Side-chain changes in a nanobody against a DUF960 protein

A tyrosine, with its broad ring and polar tip, is the landmark of this site on the DUF960 domain-containing protein from Butyricicoccus pullicaecorum. It belongs to a helical surface that, with neighbouring strands, faces a nanobody (VHH) binder. All structures and binding effects described here are computed; none are measured.

Target sequence: MKPRYITCGIQTTIPPWLQTLLWYMRDSMEVSERDYLQIFHLSCDGDRQRIEHTQEQPEYKHIVTIPGEQPVEVKVYIIEDPDHITMLLADEY

Starting binder: QVQLQESGGGLVQAGGSLRLSCAASGSVNPLTVMGWYRQAPGKQREFVAISVARIIFYAGSVKGRFTISRDNAKNTVYLQMNSLEPEDTAVYYCNVDNGTTEYWGQGTQVTVSA

Computed backbone of the complex, before any changes:
């Protein structure tokens, strides 16, 4: 398996359980092909954490809403390169 | 459309155990959120336990006493409740969210006597 990395922004902003969930959402996609860019829009839905996962080609969208102690509002990318995969905040791109 | 069939509630003495089941009709996948909420008289509905993508969350008040599990082949989620206390008395609701629509069971009464 390709090595996986997270940025300092992810480490300080995204709790570990949520990082695990984002990786799992990418890994569990039921699509013909994973795009190099996976987009996660993290938002607050009251006291719940809403996660909207998308890719552009082929088009994919899945939403998970779960309780969270402190929901976060941020956009996260997972970007696949030839020899590694990185999770980063969209503003780190 | 998803229909939910809850079972397993009842009356039990403090320290006892109950196991709740909720079978969902229709397709369930690992990214489907399945879990349990409860509502005691005069209180707001509160989160108890959630299972999604091999990840499990528990409310602090039940951690260590309750165990959620799921059988995706049977589209069923379970709640094993051990060391029950009178404050666990509530109507327990099954909750399923497939990413498009959120479904709730009719609720099952759990009563824990001192």
């Amino acid at each position: 398996m390709k090595p996986r990395y997270i940025t300092c922004g992810i480490q300080t902003t995204i709790p570990p359980w949520l990082q695990t969930l984002l990786w799992y959402m990418r890994d569990s996609m039921e699509v013909s092909e994973r795009d190099y860019l996976q987009i996660f829009h993290l938002s607050c839905d009251g006291d719940r954490q809403r996660i909207e996962h998308t890719q552009e080609q082929p088009e994919y969208k899945h939403i998970v809403t779960i309780p969270g102690e402190q929901p976060v509002e941020v956009k996260v990318y997972i970007i696949e390169d030839p020899d590694h995969i990185t999770m980063l905040l969209a503003d780190e791109y | 459309q998803v229909q939910l069939q809850e079972s397993g509630g009842g009356l039990v003495q403090a320290g006892g155990s109950l196991r709740l089941s909720c079978a969902a009709s229709g397709s369930v996948n690992p990214l489907t959120v399945m879990g349990w909420y409860r509502q005691a008289p005069g209180k707001q509905r509160e989160f108890v336990a959630i299972s999604v993508a091999r990840i499990i969350f528990y409310a602090g008040s039940v951690k260590g006493r309750f165990t959620i599990s799921r059988d995706n082949a049977k589209n069923t989620v379970y709640l094993q409740m051990n060391s029950l206390e009178p404050e666990d008395t509530a109507v327990y609701y099954c909750n399923v969210d497939n990413g498009t629509t959120e479904y709730w069971g009719q609720g099952t009464q759990v009563t824990v006597s001192a």

Numbering is sequential along each chain, not by an antibody scheme. Every change is in the binder and is judged against the template, the best design so far. The template stays unless a variant is said to replace it.

1. Would p.Gly99Leu be preferred over the template for engaging the target? Result: No, the template is predicted to bind far better. Gly99 in CDR3 only grazes target Ile63, on a strand, and with leucine the binder has no reliable placement. The bulky side chain may lack room.

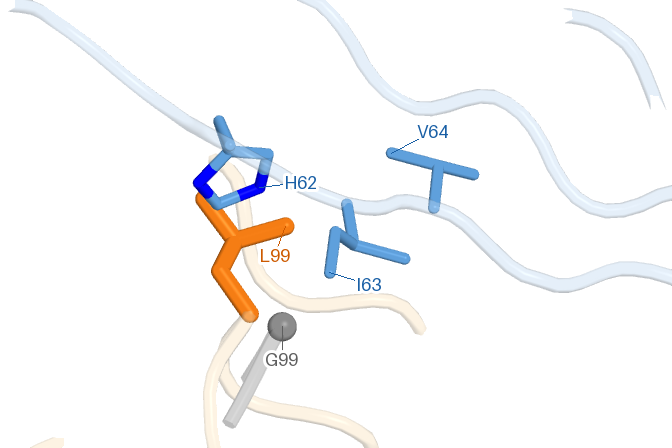
p.Gly99Leu overlaid on the template's pose near target His62, Ile63 and Val64, with the old side chain gray, the new one orange and target residues blue. Only one of the repeated predictions is pictured each time, with dashes for its possible hydrogen bonds; the text goes by what most predictions agree on, which may be fewer bonds.

2. Does p.Glu102Leu make the binder stickier? Result: No, it is predicted to be less sticky. Glu102 in CDR3 forms a salt bridge with target Arg48, while leucine finds no lasting partner. Losing the charge pair is the likely cost.

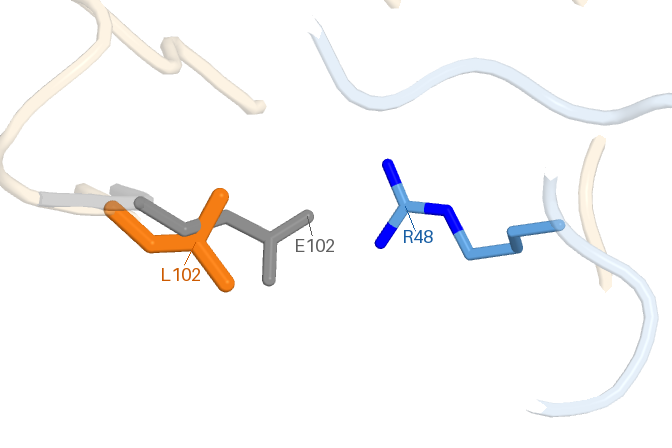
p.Glu102Leu beside target Arg48.

3. Does p.Leu31Phe + p.Ala53Val cost anything in binding? Result: Yes, much predicted binding is lost. Leu31 in CDR1 nestles among target Tyr24, Met25, Ser28 and His62, and Ala53 in CDR2 rests against the same tyrosine. With both enlarged, the binder's position becomes uncertain; this variant cannot apportion the blame.

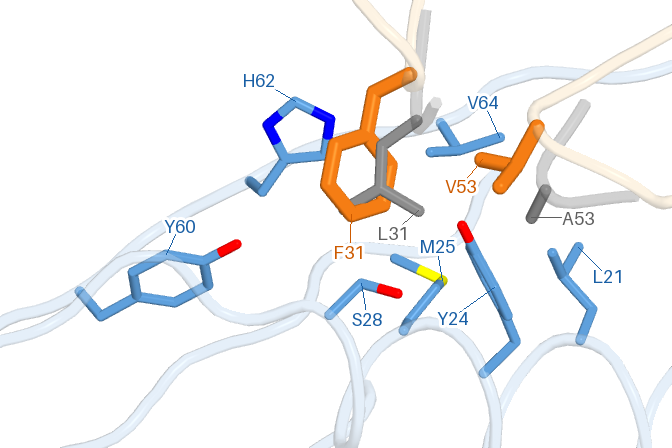
p.Leu31Phe + p.Ala53Val near target Tyr24, Met25, Ser28 and His62.

4. Imagine the template with only p.Leu31Phe: how would its affinity compare? Result: Predicted affinity is far lower. This change alone is enough to unsettle the modelled complex. Leucine bridges the target's helical surface and strand residue His62, in a space that may fit a rigid ring poorly.

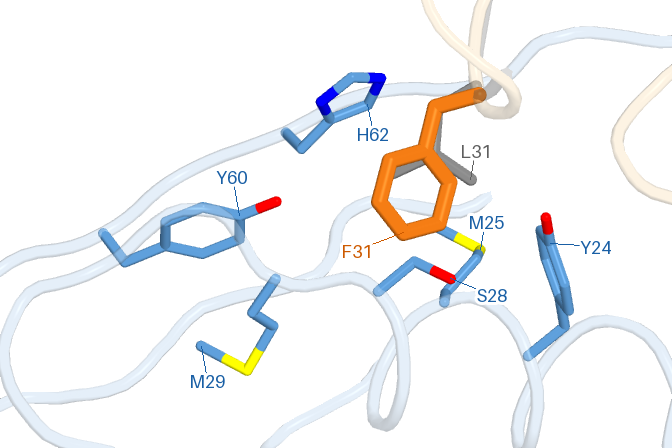
p.Leu31Phe among target Tyr24, Met25, Ser28 and His62.

5. Would p.Ile55His + p.Gly99Asn be preferred over the template? Result: No, the template is predicted to bind better. Ile55 in CDR2 lies against target Thr20 and Leu21, Gly99 skims target Ile63, and the variant has no dependable docking position. A polar ring may suit the first patch poorly, or asparagine may crowd the second.

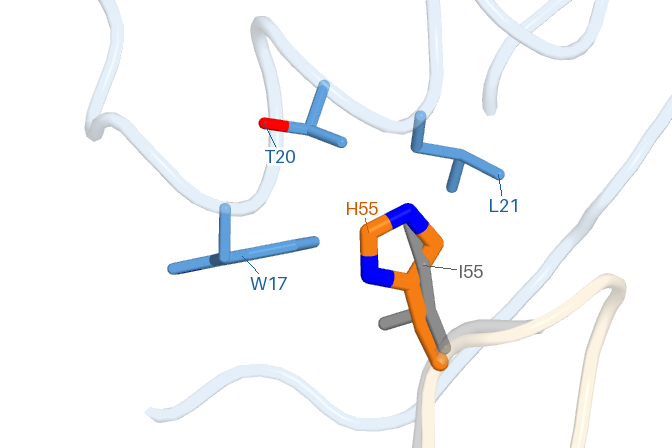
p.Ile55His near target Trp17, Thr20 and Leu21.

6. Does p.Ala53Thr make the binder stickier? Result: No, it is about equally sticky in the prediction. Threonine leans on target Tyr24 as alanine does. Binder Val52 gains contact with target Leu21 while binder Leu31 loses Tyr24, and these shifts may cancel.

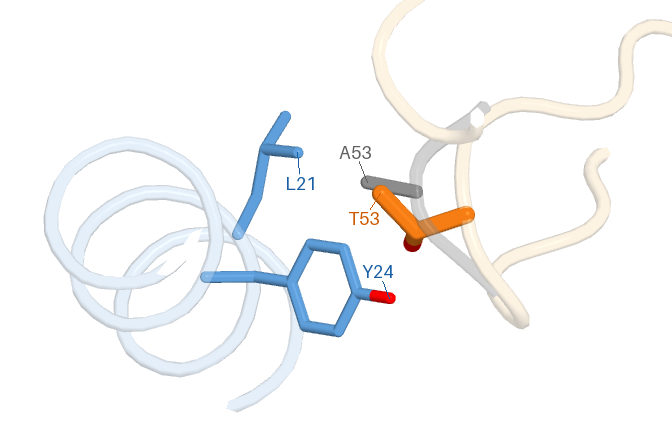
p.Ala53Thr beside target Leu21 and Tyr24.

7. Does p.Gly99Ala cost anything in binding? Result: Yes, predicted binding is lost. Alanine presses against target Ile63, which glycine only brushes, yet the closer contact does not help. Since even a methyl group is penalized, the loop may need glycine's small size or backbone freedom.

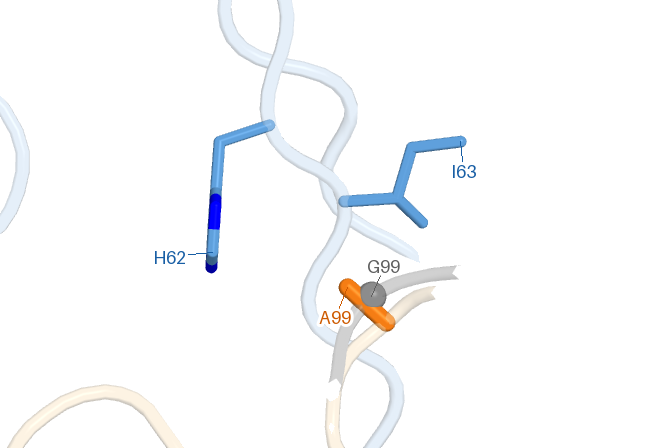
p.Gly99Ala beside target His62 and Ile63.

8. Imagine the template with only p.Val52Asp: how would its affinity compare? Result: Predicted affinity is lower. Val52 in CDR2 lightly touches target Val64 and Ile66; with aspartate, no clear binding arrangement emerges. A charge probably pays for shedding water beside these hydrophobic strand residues.

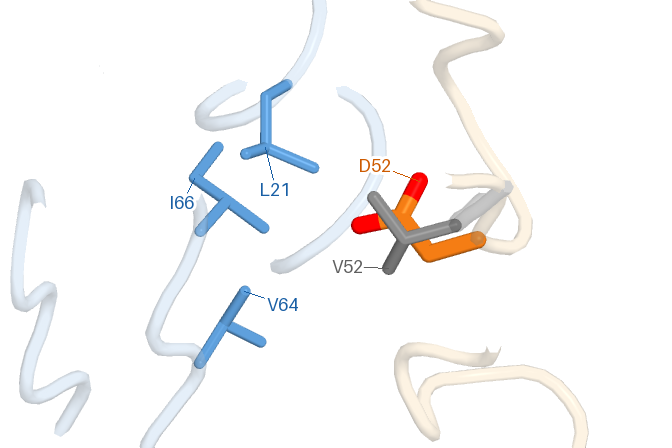
p.Val52Asp overlaid on the template's pose near target Leu21, Val64 and Ile66.

9. Would p.Phe57Tyr + p.Asp97Val be preferred over the template? Result: No, the template is predicted to bind far better. Phe57 in CDR2 sits against target Trp17 and Ile66, and Asp97 in CDR3 just reaches target Thr65. The variant cannot be placed with confidence, and the added hydroxyl, the lost charge or both could be responsible.

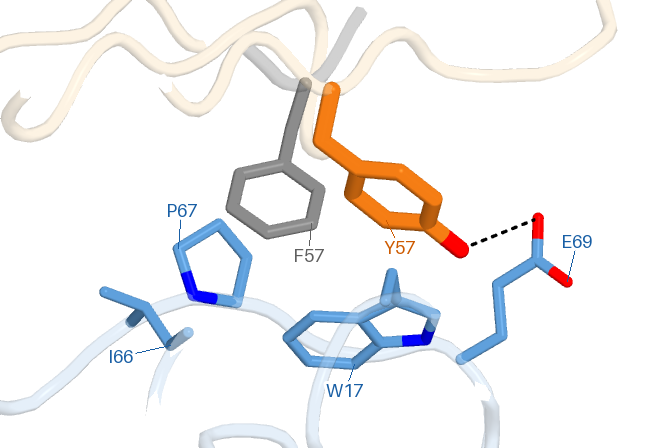
p.Phe57Tyr near target Trp17, Ile66, Pro67 and Glu69.

10. Does p.Val33Phe make the binder stickier? Result: No, it is predicted to be far less sticky. Val33 in CDR1 fits against target Ile66, whereas phenylalanine leaves the docking unresolved. Both are hydrophobic, so size and shape are the likely trouble.

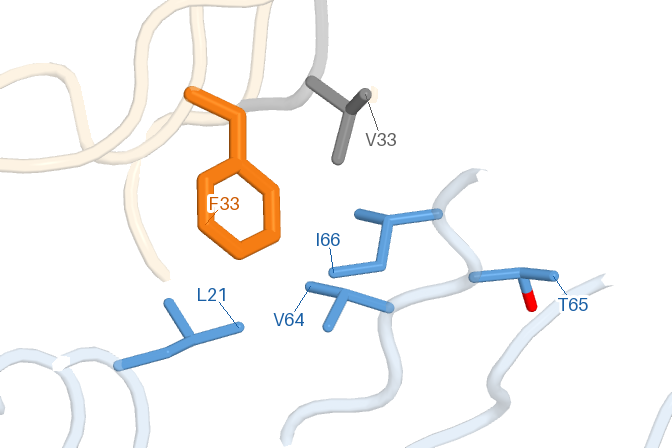
p.Val33Phe near target Leu21, Val64, Thr65 and Ile66.

11. Does p.Phe57Leu cost anything in binding? Result: No, it gains predicted binding and becomes the template. Leucine keeps phenylalanine's contact with target Trp17 but gives up Ile66. The smaller side chain may settle more comfortably against the tryptophan, though the contacts alone do not explain the gain.

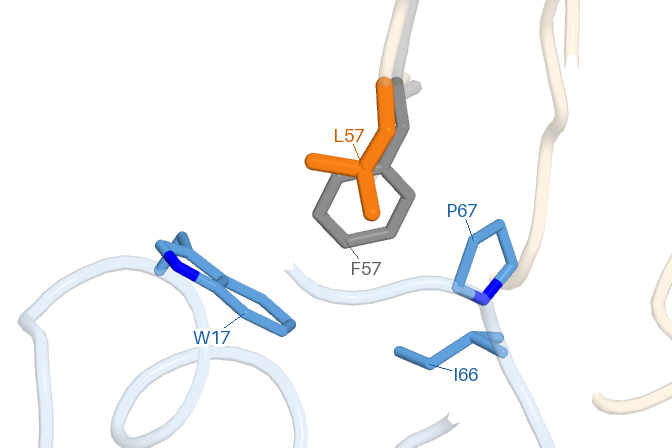
p.Phe57Leu near target Trp17, Ile66 and Pro67.

12. Imagine the template with p.Asn29Ser + p.Arg54Pro: how would its affinity compare? Result: Predicted affinity is higher, and both changes enter the template. Neither asparagine nor serine at CDR1 position 29 steadily contacts the target. In CDR2, proline rests on target Tyr24 as arginine does, and binder Ile55 now reaches target Trp17. Proline may stiffen the loop usefully, but neither change can be credited alone.

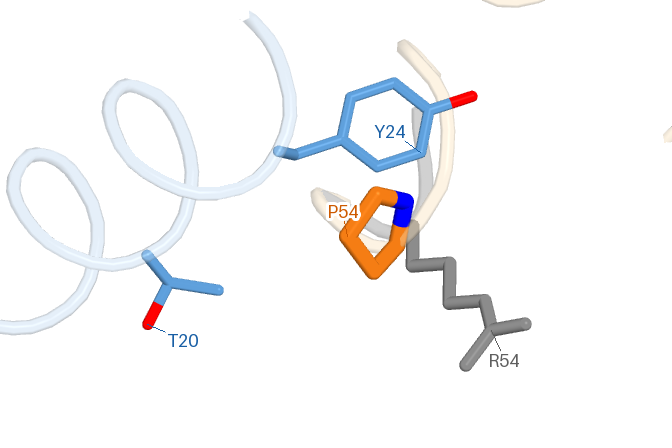
p.Arg54Pro beside target Thr20 and Tyr24.

13. Would p.Thr101Asn be preferred over the template? Result: No; neither is predicted to bind better. This CDR3 position makes no persistent target contact with either side chain, which probably explains why exchanging small polar residues matters little.

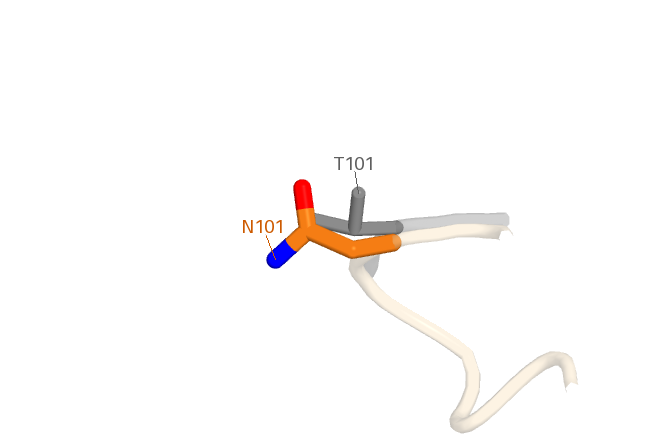
p.Thr101Asn, with no target residue close enough to draw.

14. Does p.Asp97Glu make the binder stickier? Result: No, it is predicted to be less sticky. Glutamate keeps the charge and, like aspartate, only skims target Thr65. The contacts offer no explanation; the extra length may disturb CDR3 itself.

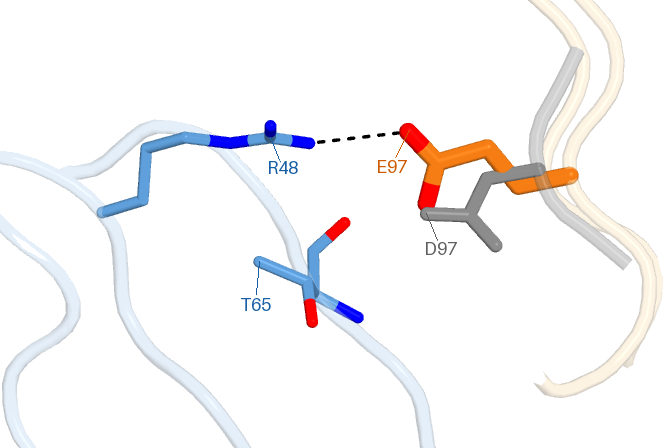
p.Asp97Glu near target Arg48 and Thr65.

15. Does p.Leu57Tyr + p.Gly99Leu cost anything in binding? Result: Yes, much predicted binding is lost. In the template, Leu57 meets target Trp17 and Gly99 brushes target His62 and Ile63; the variant has no trustworthy placement. Leucine at 99 is harmful alone in variant 1, so the tyrosine's share is unknown.

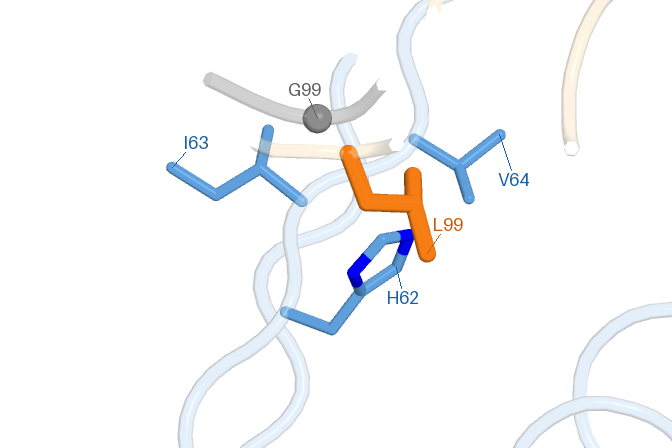
p.Gly99Leu overlaid on the template's pose near target His62, Ile63 and Val64.

16. Imagine the template with only p.Ala53Gly: how would its affinity compare? Result: Predicted affinity is higher, and this variant becomes the template. Removing the methyl group reduces the contact with target Tyr24 to a light touch. Threonine is tolerated here in variant 6, so simple crowding seems unlikely; glycine may instead ease the CDR2 backbone beside binder Pro54.

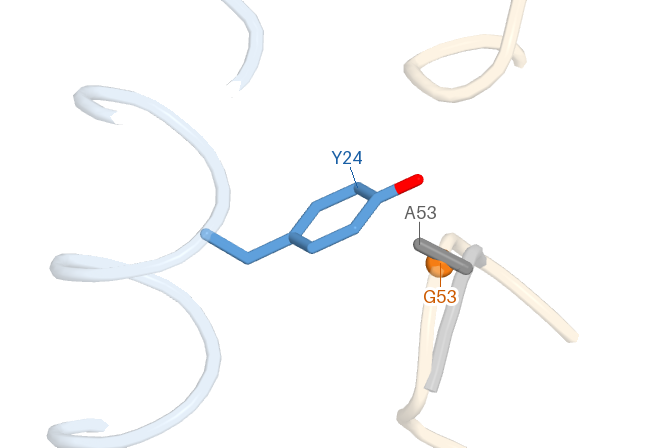
p.Ala53Gly beside target Tyr24.

17. Would p.Leu57Tyr + p.Gly99Leu be preferred over this newer template? Result: No, the template is predicted to bind far better. Tyr57 leaves target Trp17 for Pro67 and Gly68 and hydrogen-bonds to the backbone of target Glu69, while Leu99 leans on target His62. Binder Pro30 trades its packing against target Tyr24 for a hydrogen bond from its own backbone. These new contacts apparently fail to repay the disruption, whichever change causes it.

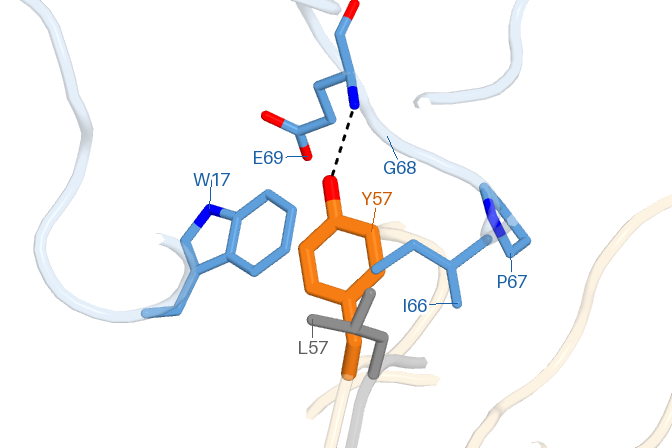
p.Leu57Tyr near target Trp17, Pro67, Gly68 and Glu69.

18. Does p.Leu31Gln + p.Glu102Tyr make the binder stickier? Result: No, it is predicted to be far less sticky. Gln31 hydrogen-bonds to the backbone of target Met25 and Ser28, and both packs against and hydrogen-bonds to Ser28 and His62, but loses leucine's hydrophobic contact with Tyr24 and Met25. Tyr102 lies against target Arg48, replacing the salt bridge with a hydrogen bond. Either trade could be costly, since new hydrogen bonds must first displace those to water.

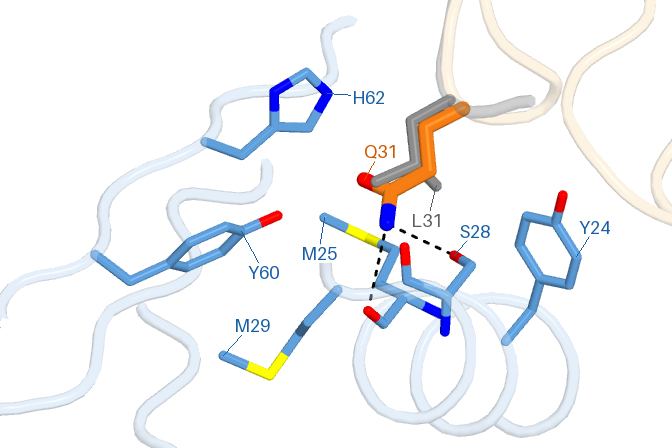
p.Leu31Gln among target Tyr24, Met25, Ser28 and His62.

19. Does p.Leu31Phe cost anything on the current template? Result: Yes, predicted binding is lost. Phenylalanine keeps leucine's target partners, Tyr24, Met25, Ser28 and His62. However, binder Pro30 swaps its packing against Tyr24 for a backbone hydrogen bond, and binder Pro54 gains target Thr20. The ring seems to fit only by shifting the surrounding loops.

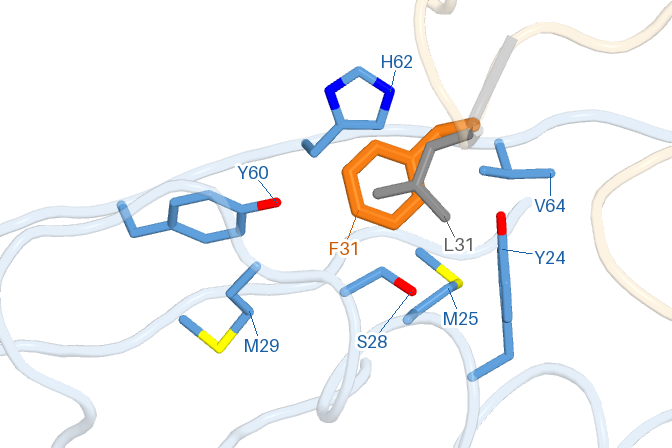
p.Leu31Phe among target Tyr24, Met25, Ser28 and His62.

The best design is variant 16, carrying p.Asn29Ser + p.Ala53Gly + p.Arg54Pro + p.Phe57Leu. It is predicted to bind far better than the starting binder, and its interface is modelled with confidence.

Final binder: QVQLQESGGGLVQAGGSLRLSCAASGSVSPLTVMGWYRQAPGKQREFVAISVGPIILYAGSVKGRFTISRDNAKNTVYLQMNSLEPEDTAVYYCNVDNGTTEYWGQGTQVTVSA

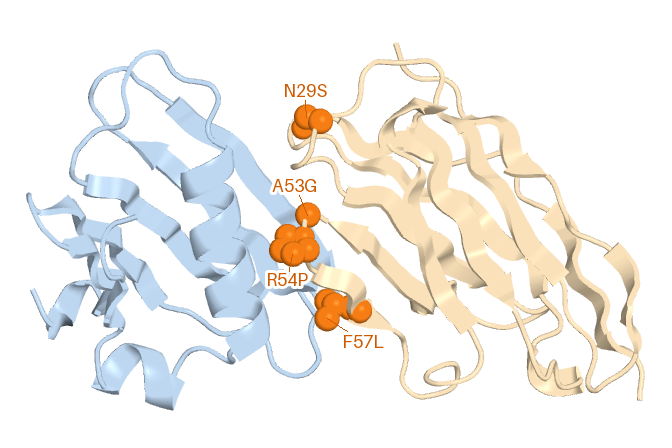
The final complex, with the target pale blue, the binder pale orange and side chains that differ from the start as orange spheres.

For this target, the predictions favor compact hydrophobic side chains and a well-placed charge. On the helical surface, binder Pro30 and Pro54 meet target Tyr24, and binder Leu31 spans target Tyr24, Met25, Ser28 and His62. Binder Val52, Ile55 and Leu57 together cover target Trp17, Thr20 and Leu21, with leucine preferred to phenylalanine at 57. On the strands, binder Val33, Ile50 and framework Phe47 cover target Ile66 and Pro67, while binder Glu102 supplies the negative partner for target Arg48.

The predictions also favor glycine at binder positions 53 and 99, aspartate over glutamate at 97, and Ser29 with Pro54 as a pair. They argue against phenylalanine at 31 or 33, a negative charge at 52, added bulk at 99 and giving up the salt bridge at 102.